Mutating a nanobody against a Piscirickettsiaceae ferritin/DPS protein

The surface covered by this nanobody was helical and rich in acidic side chains, with hydrophobic patches and a few basic residues among them. It belonged to a ferritin/DPS domain-containing protein from Piscirickettsiaceae. None of these binders was made or assayed, so structures and binding effects alike are predictions.

Target sequence: MSVINQLKTIQADAHAYYLQLHQIHWLVQGTRFKAMHEMTEGYYERMSELYDDAAERLLQKGALPLLNLDELKAASTLPALTETRFDEKAVLAYVESMLAHWIKAFKALAEAAEAEDDRVTTAIADEQMEVLEKDDWMLKATKGEAVYK

Starting nanobody: QVQLQESGGGLEQAGDSLRLSCAASGLTSYSKRFGWFRQAPGKEREFVAYIRVSDGRTYYTNSVKGRFTISRDNAKNTVYLQMNSLKPEDTAVYYCARQYGFGFRSDEDYYRYWGQGTQVTVSS

In silico complex, binder last:
């Protein structure tokens, strides 16, 4: 899949994650409410930044980004999030799945960008993978899972 | 390679103003997100202000809202922190930093490149 098409998918999925993280942010319950409320806010703010950055990279490469809800829905790979209640365990599982999704997406983007000799997009993907691996480590530590070896 | 250099620190009296500069070099087209952090003696480094230089979007920690303004000059690759109504509590080493990836804007762990810092001292 081309760099252009992968950037469109990333734009659409960032938009979809932005919406779903708001849903979780509103509907989380439990003794850990405030921590999960703040965590989901931090993540949807990051998805807003990624959404814009993916669109702007497309423009820098001479392609139109996705411009409307029909295009964003059609390009997104995410299933609908239909739950109306979330506890801490559900929030952490969702974030873990999201981090795995992004690690896979930016690895694929790096490979496609390398194949097209797109050094700028390769650098972007590599930087984001470094950030996501830090996120993954922090999440595993929060869950009390082994973070070494 | 990205390099950041702060300047403009000094000794001021409470109520005075000071402007810090952060000269950046080696930036890429994705070097969009910068922050100011500060570290007072014996304290952990804390977030002060954030800017996205492409559109000028900003965020501030509560203790500096209304007093400090982060800004940019994209032609000079320079980020500024205008500090008005200085208080003794603002005494710290101030650091400029570039955020990498799409990290959390107020979390120093998501900033990859850091300047060496500039001392700001505010006497009462």
């Amino acid at each position: 899949m081309s760099v252009i098409n992968q950037l469109k998918t990333i734009q659409a999925d960032a938009h979809a994650y932005y919406l779903q993280l708001h849903q979780i942010h509103w509907l989380v319950q439990g003794t850990r409410f405030k921590a999960m409320h703040e965590m989901t806010e931090g993540y949807y703010e990051r998805m807003s930044e990624l959404y814009d950055d993916a669109a702007e990279r497309l423009l820098q490469k001479g392609a139109l980004p996705l411009l409307n809800l029909d295009e964003l829905k059609a390009a997104s790979t995410l299933p609908a999030l239909t739950e109306t209640r979330f506890d801490e365990k559900a929030v952490l599982a969702y974030v873990e799945s999201m981090l795995a999704h992004w690690i896979k997406a930016f690895k694929a983007l790096a490979e496609a960008a390398e194949a097209e000799d797109d050094r700028v997009t390769t650098a972007i993907a590599d930087e984001q993978m470094e950030v996501l691996e830090k996120d993954d480590w922090m999440l595993k530590a929060t869950k009390g899972e082994a973070v070494y070896k | 390679q990205v390099q950041l250099q702060e300047s403009g620190g000094g000794l001021e009296q409470a109520g005075d103003s000071l402007r810090l500069s952060c000269a950046a070099s080696g930036l890429t087209s994705y070097s969009k997100r910068f922050g100011w952090f500060r570290q007072a003696p014996g304290k952990e480094r804390e977030f002060v202000a954030y800017i996205r230089v492409s559109d000028g979007r900003t965020y501030y920690t509560n203790s500096v809202k209304g007093r400090f303004t982060i800004s940019r000059d994209n032609a000079k690759n320079t980020v500024y922190l205008q500090m008005n109504s200085l208080k003794p509590e603002d005494t710290a080493v101030y650091y400029c930093a570039r955020q990498y990836g799409f990290g959390f804007r107020s979390d120093e762990d998501y900033y990859r490149y850091w300047g060496q810092g500039t001392q700001v001292t505010v006497s009462s």

Residues are numbered sequentially along each chain, without an antibody numbering scheme. A script chose the mutations and applied them to the reference, meaning the best design so far.

Trial 1 made S29W+F102D+G103D in the starting nanobody. In CDR3, F102 lay against target L50, F106 and Q128, its backbone hydrogen-bonded to R46 and Q128, while G103 grazed target R46 and V131. S29 in CDR1 brushed target Q60 and V120. The combination was predicted to diminish binding greatly, and no reliable complex emerged. Bringing carboxylates to hydrophobic spots on an acidic surface was a plausible cause, though the tryptophan may have contributed.

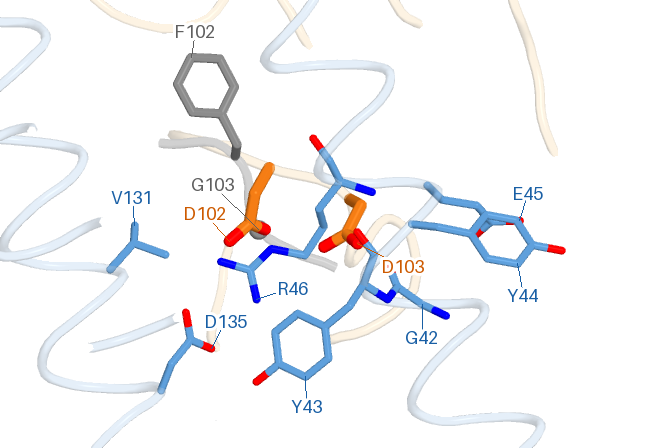
F102D+G103D on the earlier design's pose, with old side chains gray, new ones orange and target residues, including Y43, R46 and V131, blue. These views use one predicted model apiece and draw its polar contacts as dashes; a bond that most other predictions lack is treated as absent in the text.

Trial 2 paired S29T+Y110F. Unlike the peripheral S29, Y110 in CDR3 rested on target V131, K134 and D135 and hydrogen-bonded to D135. The pair was computed to be highly unfavorable, leaving the binder's placement uncertain. Phenylalanine lacks tyrosine's hydroxyl, so the hydrogen bond may have mattered, but neither mutation was tested alone.

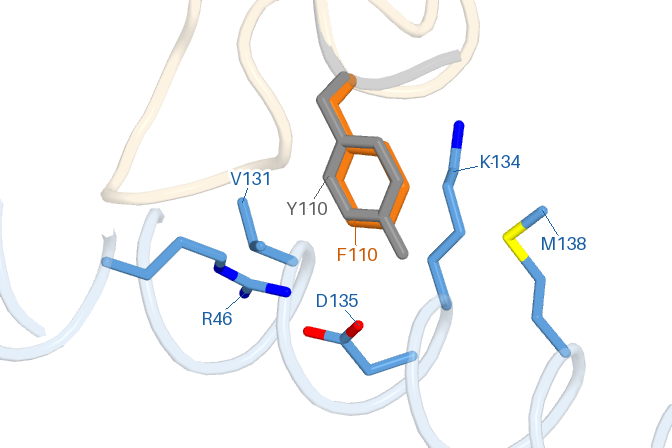
Y110F beside target V131, K134 and D135.

Trial 3 introduced Y100L+R112K in CDR3. Y100 covered target E127, E130 and V131, and R112 formed salt bridges with both glutamates. The variant came out ahead in the prediction and became the reference. L100 still met target E130 and V131, K112 paired only with E130, and binder R52 lost its bridge to target E49. These sparser contacts did not explain the gain.

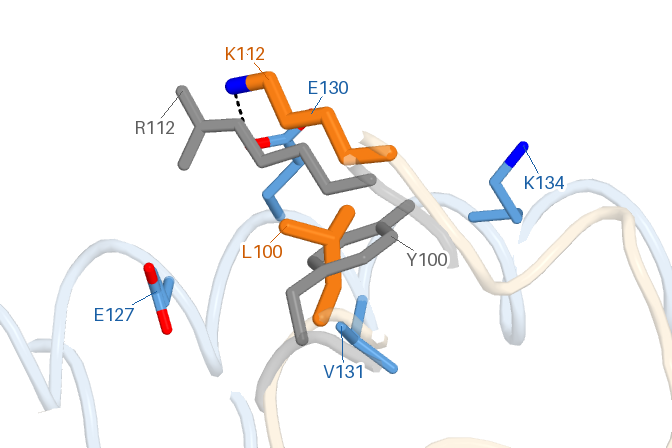
Y100L+R112K with target E127, E130 and V131.

Trial 4, R98D+K112L, changed the CDR3 residues that bridged to target E127 and E130, respectively. It was expected to reduce affinity sharply. No dependable pose was found, probably because reversing one positive charge and removing another suited those glutamates poorly.

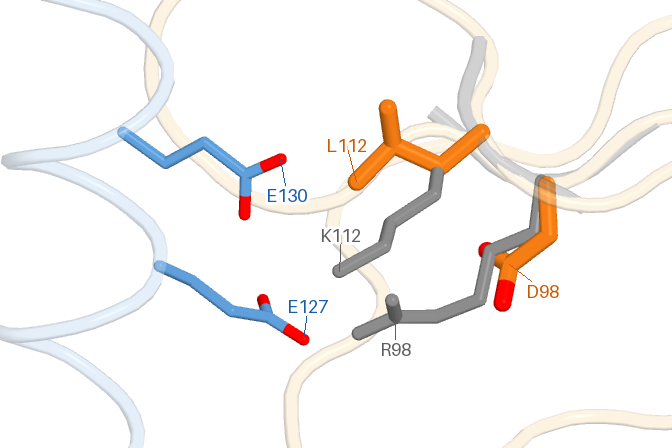
R98D+K112L on the earlier design's pose, near target E127 and E130.

Trial 5 combined Y30H+R33Y+L100R. In CDR1, Y30 sat on target V120 and A123, and R33 bridged to target E49 and D53; L100 touched target E130 and V131. The set was predicted to be severely damaging and gave no trustworthy complex. Lost charge pairing or poorer hydrophobic packing could have been responsible.

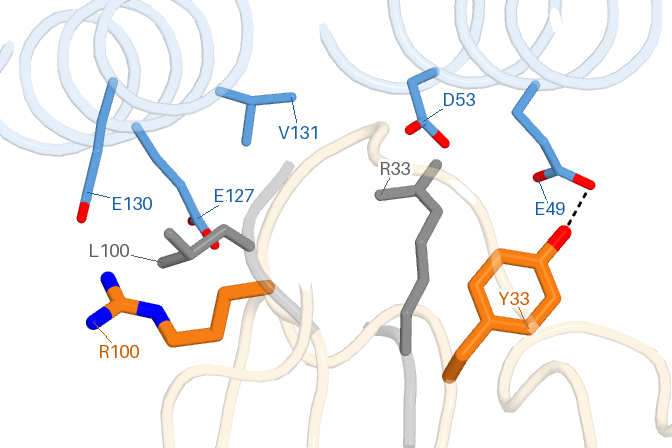
R33Y+L100R with target E49, D53, E130 and V131.

Trial 6 tested D55N+G103A. D55 in CDR2 stood near the like charge of target D52, and G103 skimmed target R46 and V131. The pair was predicted to boost binding and was carried forward. N55 and A103 touched those neighbors only lightly. Binder R52 and R57 gained bridges to target E49, while Y50 lost its hydrogen bond there and F102 lost contact with target M47. Relief of repulsion was a likely reason, although alanine might also have steadied the loop.

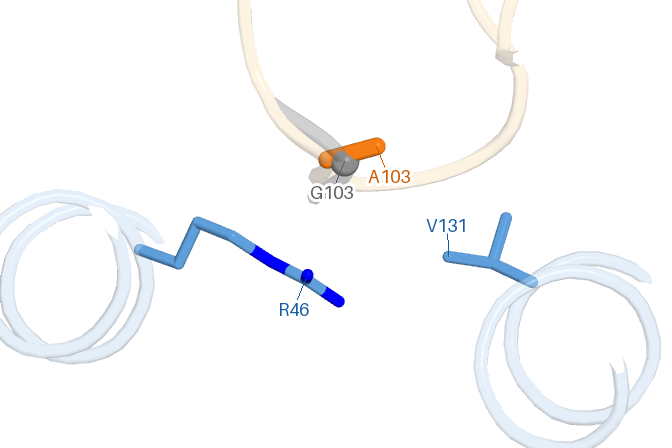
G103A near target R46 and V131.

In trial 7, R105N+K112R altered the CDR3 salt-bridge partners of target E45 and E130, respectively. The variant came out behind in the prediction. N105 made no lasting contact and R112 hardly reached E130, suggesting that weaker charge pairing was the cost.

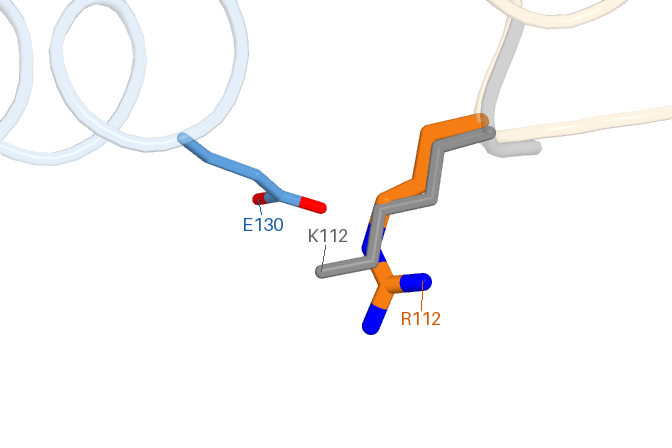
K112R beside target E130.

Trial 8, L100Y+K112R, restored starting residues where L100 now lay on target E127, E130 and V131 and K112 bridged to E130. It was computed to be unfavorable. Y100 and R112 kept those contacts, while at target E49 binder Y50 regained its hydrogen bond and binder R57 lost its bridge. The result agreed with trial 3, again without a clear structural reason.

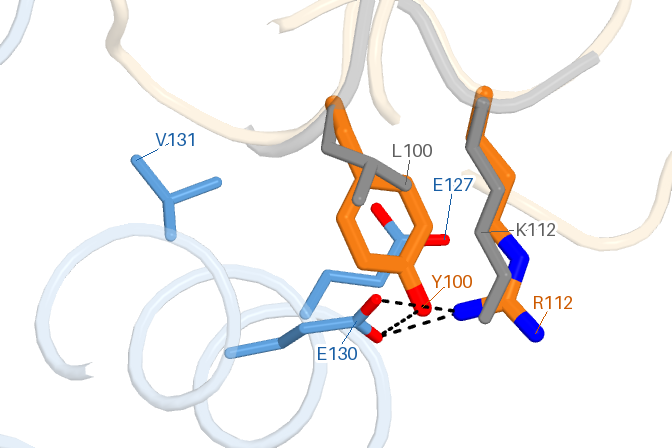
L100Y+K112R against target E127, E130 and V131.

Trial 9 made Y30S+D109E. Y30 leaned on target A123 and I124, and the backbone of D109 in CDR3 hydrogen-bonded to target K134. The mutations were expected to reduce affinity. E109 preserved the backbone bond, but S30 only grazed target I124 and E127. Binder K32 lost its bridges to target D53 and E56, and L100 left target V131, although Y50 regained its bond to target E49. Serine was probably too small and polar for that hydrophobic patch.

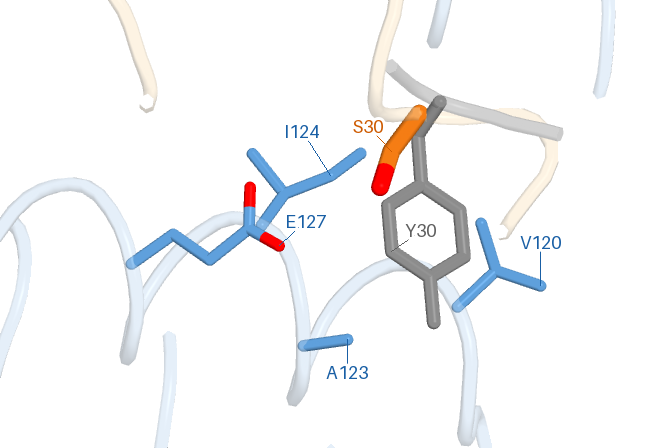
Y30S with target V120, A123, I124 and E127.

Trial 10 brought together Y30F+S54D+L100W. Y30 contacted target A123 and I124, S54 in CDR2 brushed target E56, and L100 covered target E127, E130 and V131. The variant was predicted to diminish binding. F30 extended to target V120, and W100 reached target K134 and hydrogen-bonded to E130. However, D54 sat near target D52 and E56, and binder R52 no longer packed against D52. Repulsion may have outweighed the added contacts.

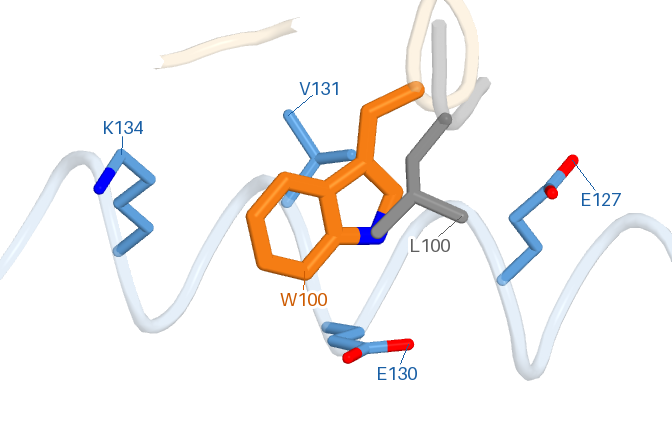
L100W among target E127, E130, V131 and K134.

Trial 11 changed CDR3 with G101N+A103R+R105Y. The G101 backbone hydrogen-bonded to target E127, A103 lightly touched target R46 and V131, and R105 paired with target E45. This design came out far behind in the prediction and could not be placed reliably. Larger side chains may have crowded the loop, compounding the loss of charge opposite E45.

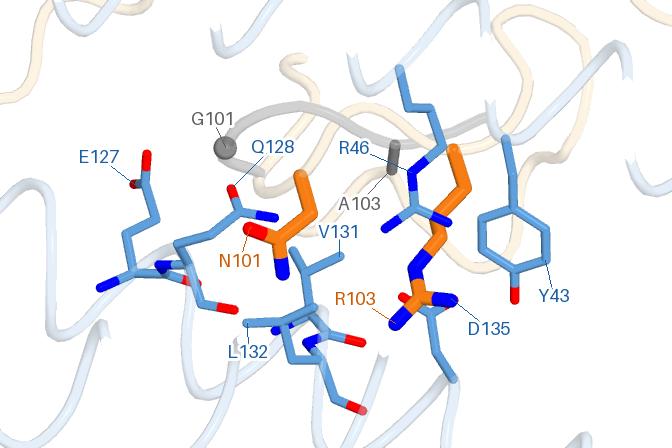
G101N+A103R on the earlier design's pose, near target R46, E127 and V131.

Trial 12, R98K+R105K, replaced the arginines bridging to target E127 and E45, respectively. It was predicted to be tolerated, with essentially no change, and the reference stayed. K105 retained its bridge, but K98 had no stable contact and G101 lost its backbone bond to target E127. Lysine seemed adequate at 105; the contacts did not explain why the other losses cost so little.

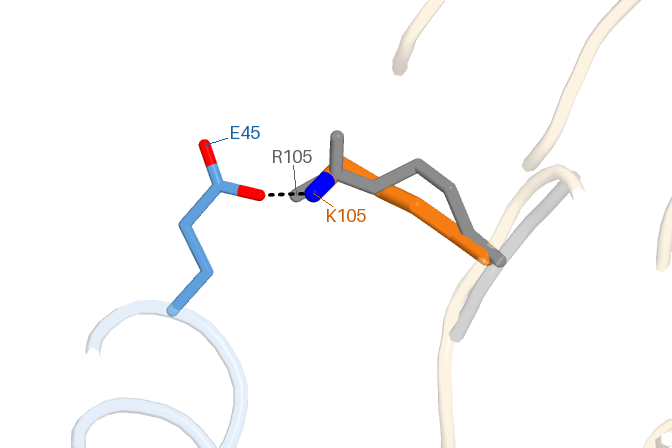
R105K beside target E45.

Trial 13 introduced R57Q+Q99L+F102Q. Binder R57 in CDR2 bridged to target E49, Q99 in CDR3 had no persistent target contact, and F102 nestled against target R46, L50, F106 and Q128. The set was expected to enhance affinity and became the reference. Q102 lay against target R46 and E49, hydrogen-bonded to the R46 backbone and kept its own backbone bond to Q128. Q57 only skimmed E49, and L99 remained unengaged. Binder Y50 recovered its bond to target E49, and A103 settled onto target V131. Glutamine's amide may have suited this partly polar site, though the mutations could not be credited separately.

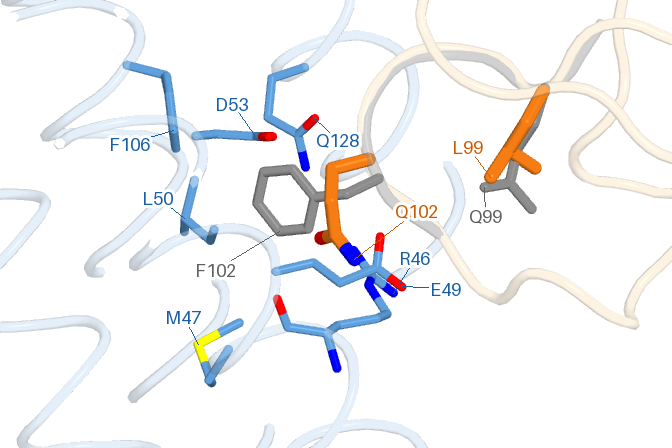
Q99L+F102Q with target R46, E49, L50 and Q128.

Trial 14 paired R33H+L100Y. R33 bridged to target E49 and D53, while L100 rested on target E127, E130 and V131. The pair was computed to be strongly unfavorable. H33 touched E49 without any salt bridge, and Y100 met only E130 and V131. Histidine, shorter and mostly neutral, probably replaced arginine poorly, although the tyrosine may have shared the blame.

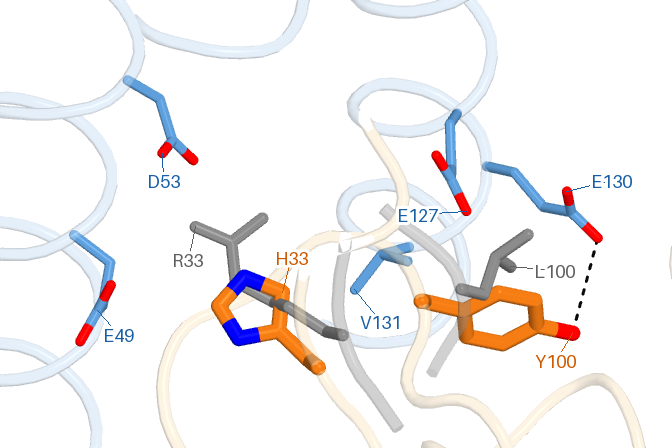
R33H+L100Y near target E49, D53, E130 and V131.

Trial 15 tested R33H+G101Y+A103Y. R33 paired with target E49 and D53, the G101 backbone bonded to target E127, and A103 lay on target V131. The combination was predicted to be very damaging, with no credible binding geometry. Bulky rings in a close-fitting loop may have added to the lost charge.

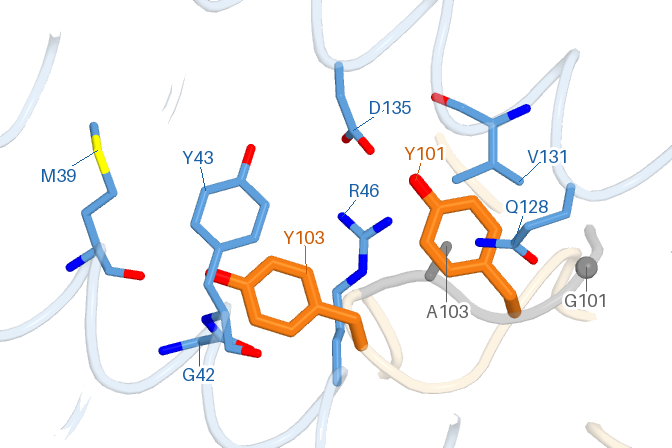
G101Y+A103Y on the earlier design's pose, near target Y43, R46, Q128 and V131.

Trial 16 made Y30L+K32Y+R52L. Y30 covered target V120, A123 and I124, K32 in CDR1 bridged to target D53 and E56, and R52 in CDR2 bridged to target D52, D53 and E56. The variant was expected to reduce affinity. L30 retained only V120, Y32 found no steady partner, and L52 just brushed D53. Lost packing and lost charge pairing could both have contributed.

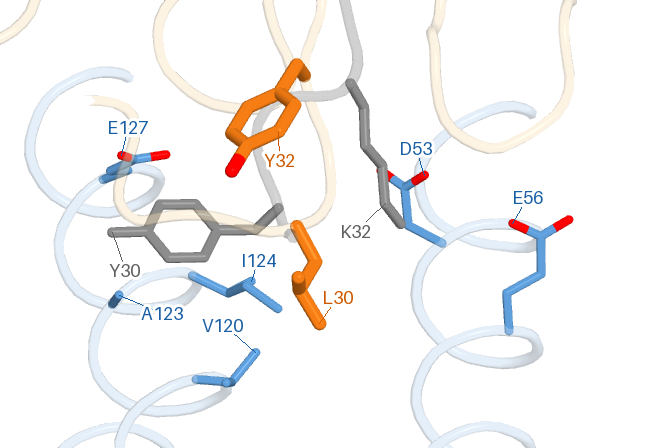
Y30L+K32Y with target D53, E56, V120, A123 and I124.

Trial 17, Y30W+R33S, changed the ring on target V120, A123 and I124 and the arginine paired with target E49 and D53. It came out behind in the prediction. W30 lay against target D53, R57 and I124, while S33 had no lasting contact. Binder R52 lost its bridge to target E56, and Q102 gained contact with target L50. Losing arginine probably hurt, but the milder decline than in trial 14 suggested that its replacement or the accompanying mutation mattered too.

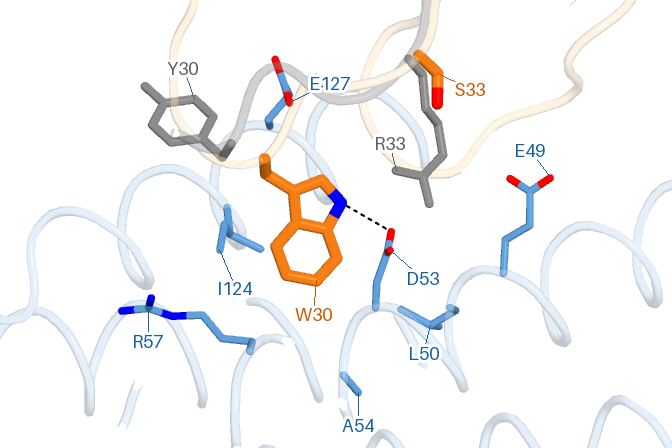
Y30W+R33S near target E49, D53, R57 and I124.

The best design was that of trial 13, carrying D55N+R57Q+Q99L+Y100L+F102Q+G103A+R112K. It came out far ahead of the start in the prediction, and its interface was modelled with confidence.

Final nanobody: QVQLQESGGGLEQAGDSLRLSCAASGLTSYSKRFGWFRQAPGKEREFVAYIRVSNGQTYYTNSVKGRFTISRDNAKNTVYLQMNSLKPEDTAVYYCARLLGQAFRSDEDYYKYWGQGTQVTVSS

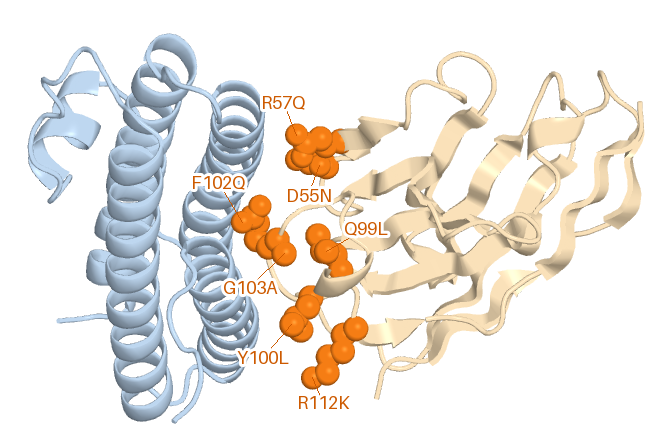
The whole final complex, with the target pale blue, the binder pale orange and side chains differing from the start as orange spheres.

Overall, the predictions favored positive side chains facing the target's acids: binder K32, R33 and R52 at the cluster of target E49, D52, D53 and E56, arginine or lysine at 105 opposite target E45, and a basic residue at 98 with K112 near target E127 and E130. They favored neutral residues at binder 54 and 55, where aspartate met like charges.

For packing, the predictions favored binder Y30 on target V120, A123 and I124, L100 on target V131, and Y110 with its hydrogen bond to target D135. Binder F104, never varied, covered target G42, Y43 and R46, and small residues at binder 101 and 103 flanked the hydrogen-bonding Q102. Because mutations always came in groups, these preferences remained inferences, but the predictions argued against adding acids near the target's carboxylates, stripping away positive charges or putting bulk at 101 and 103.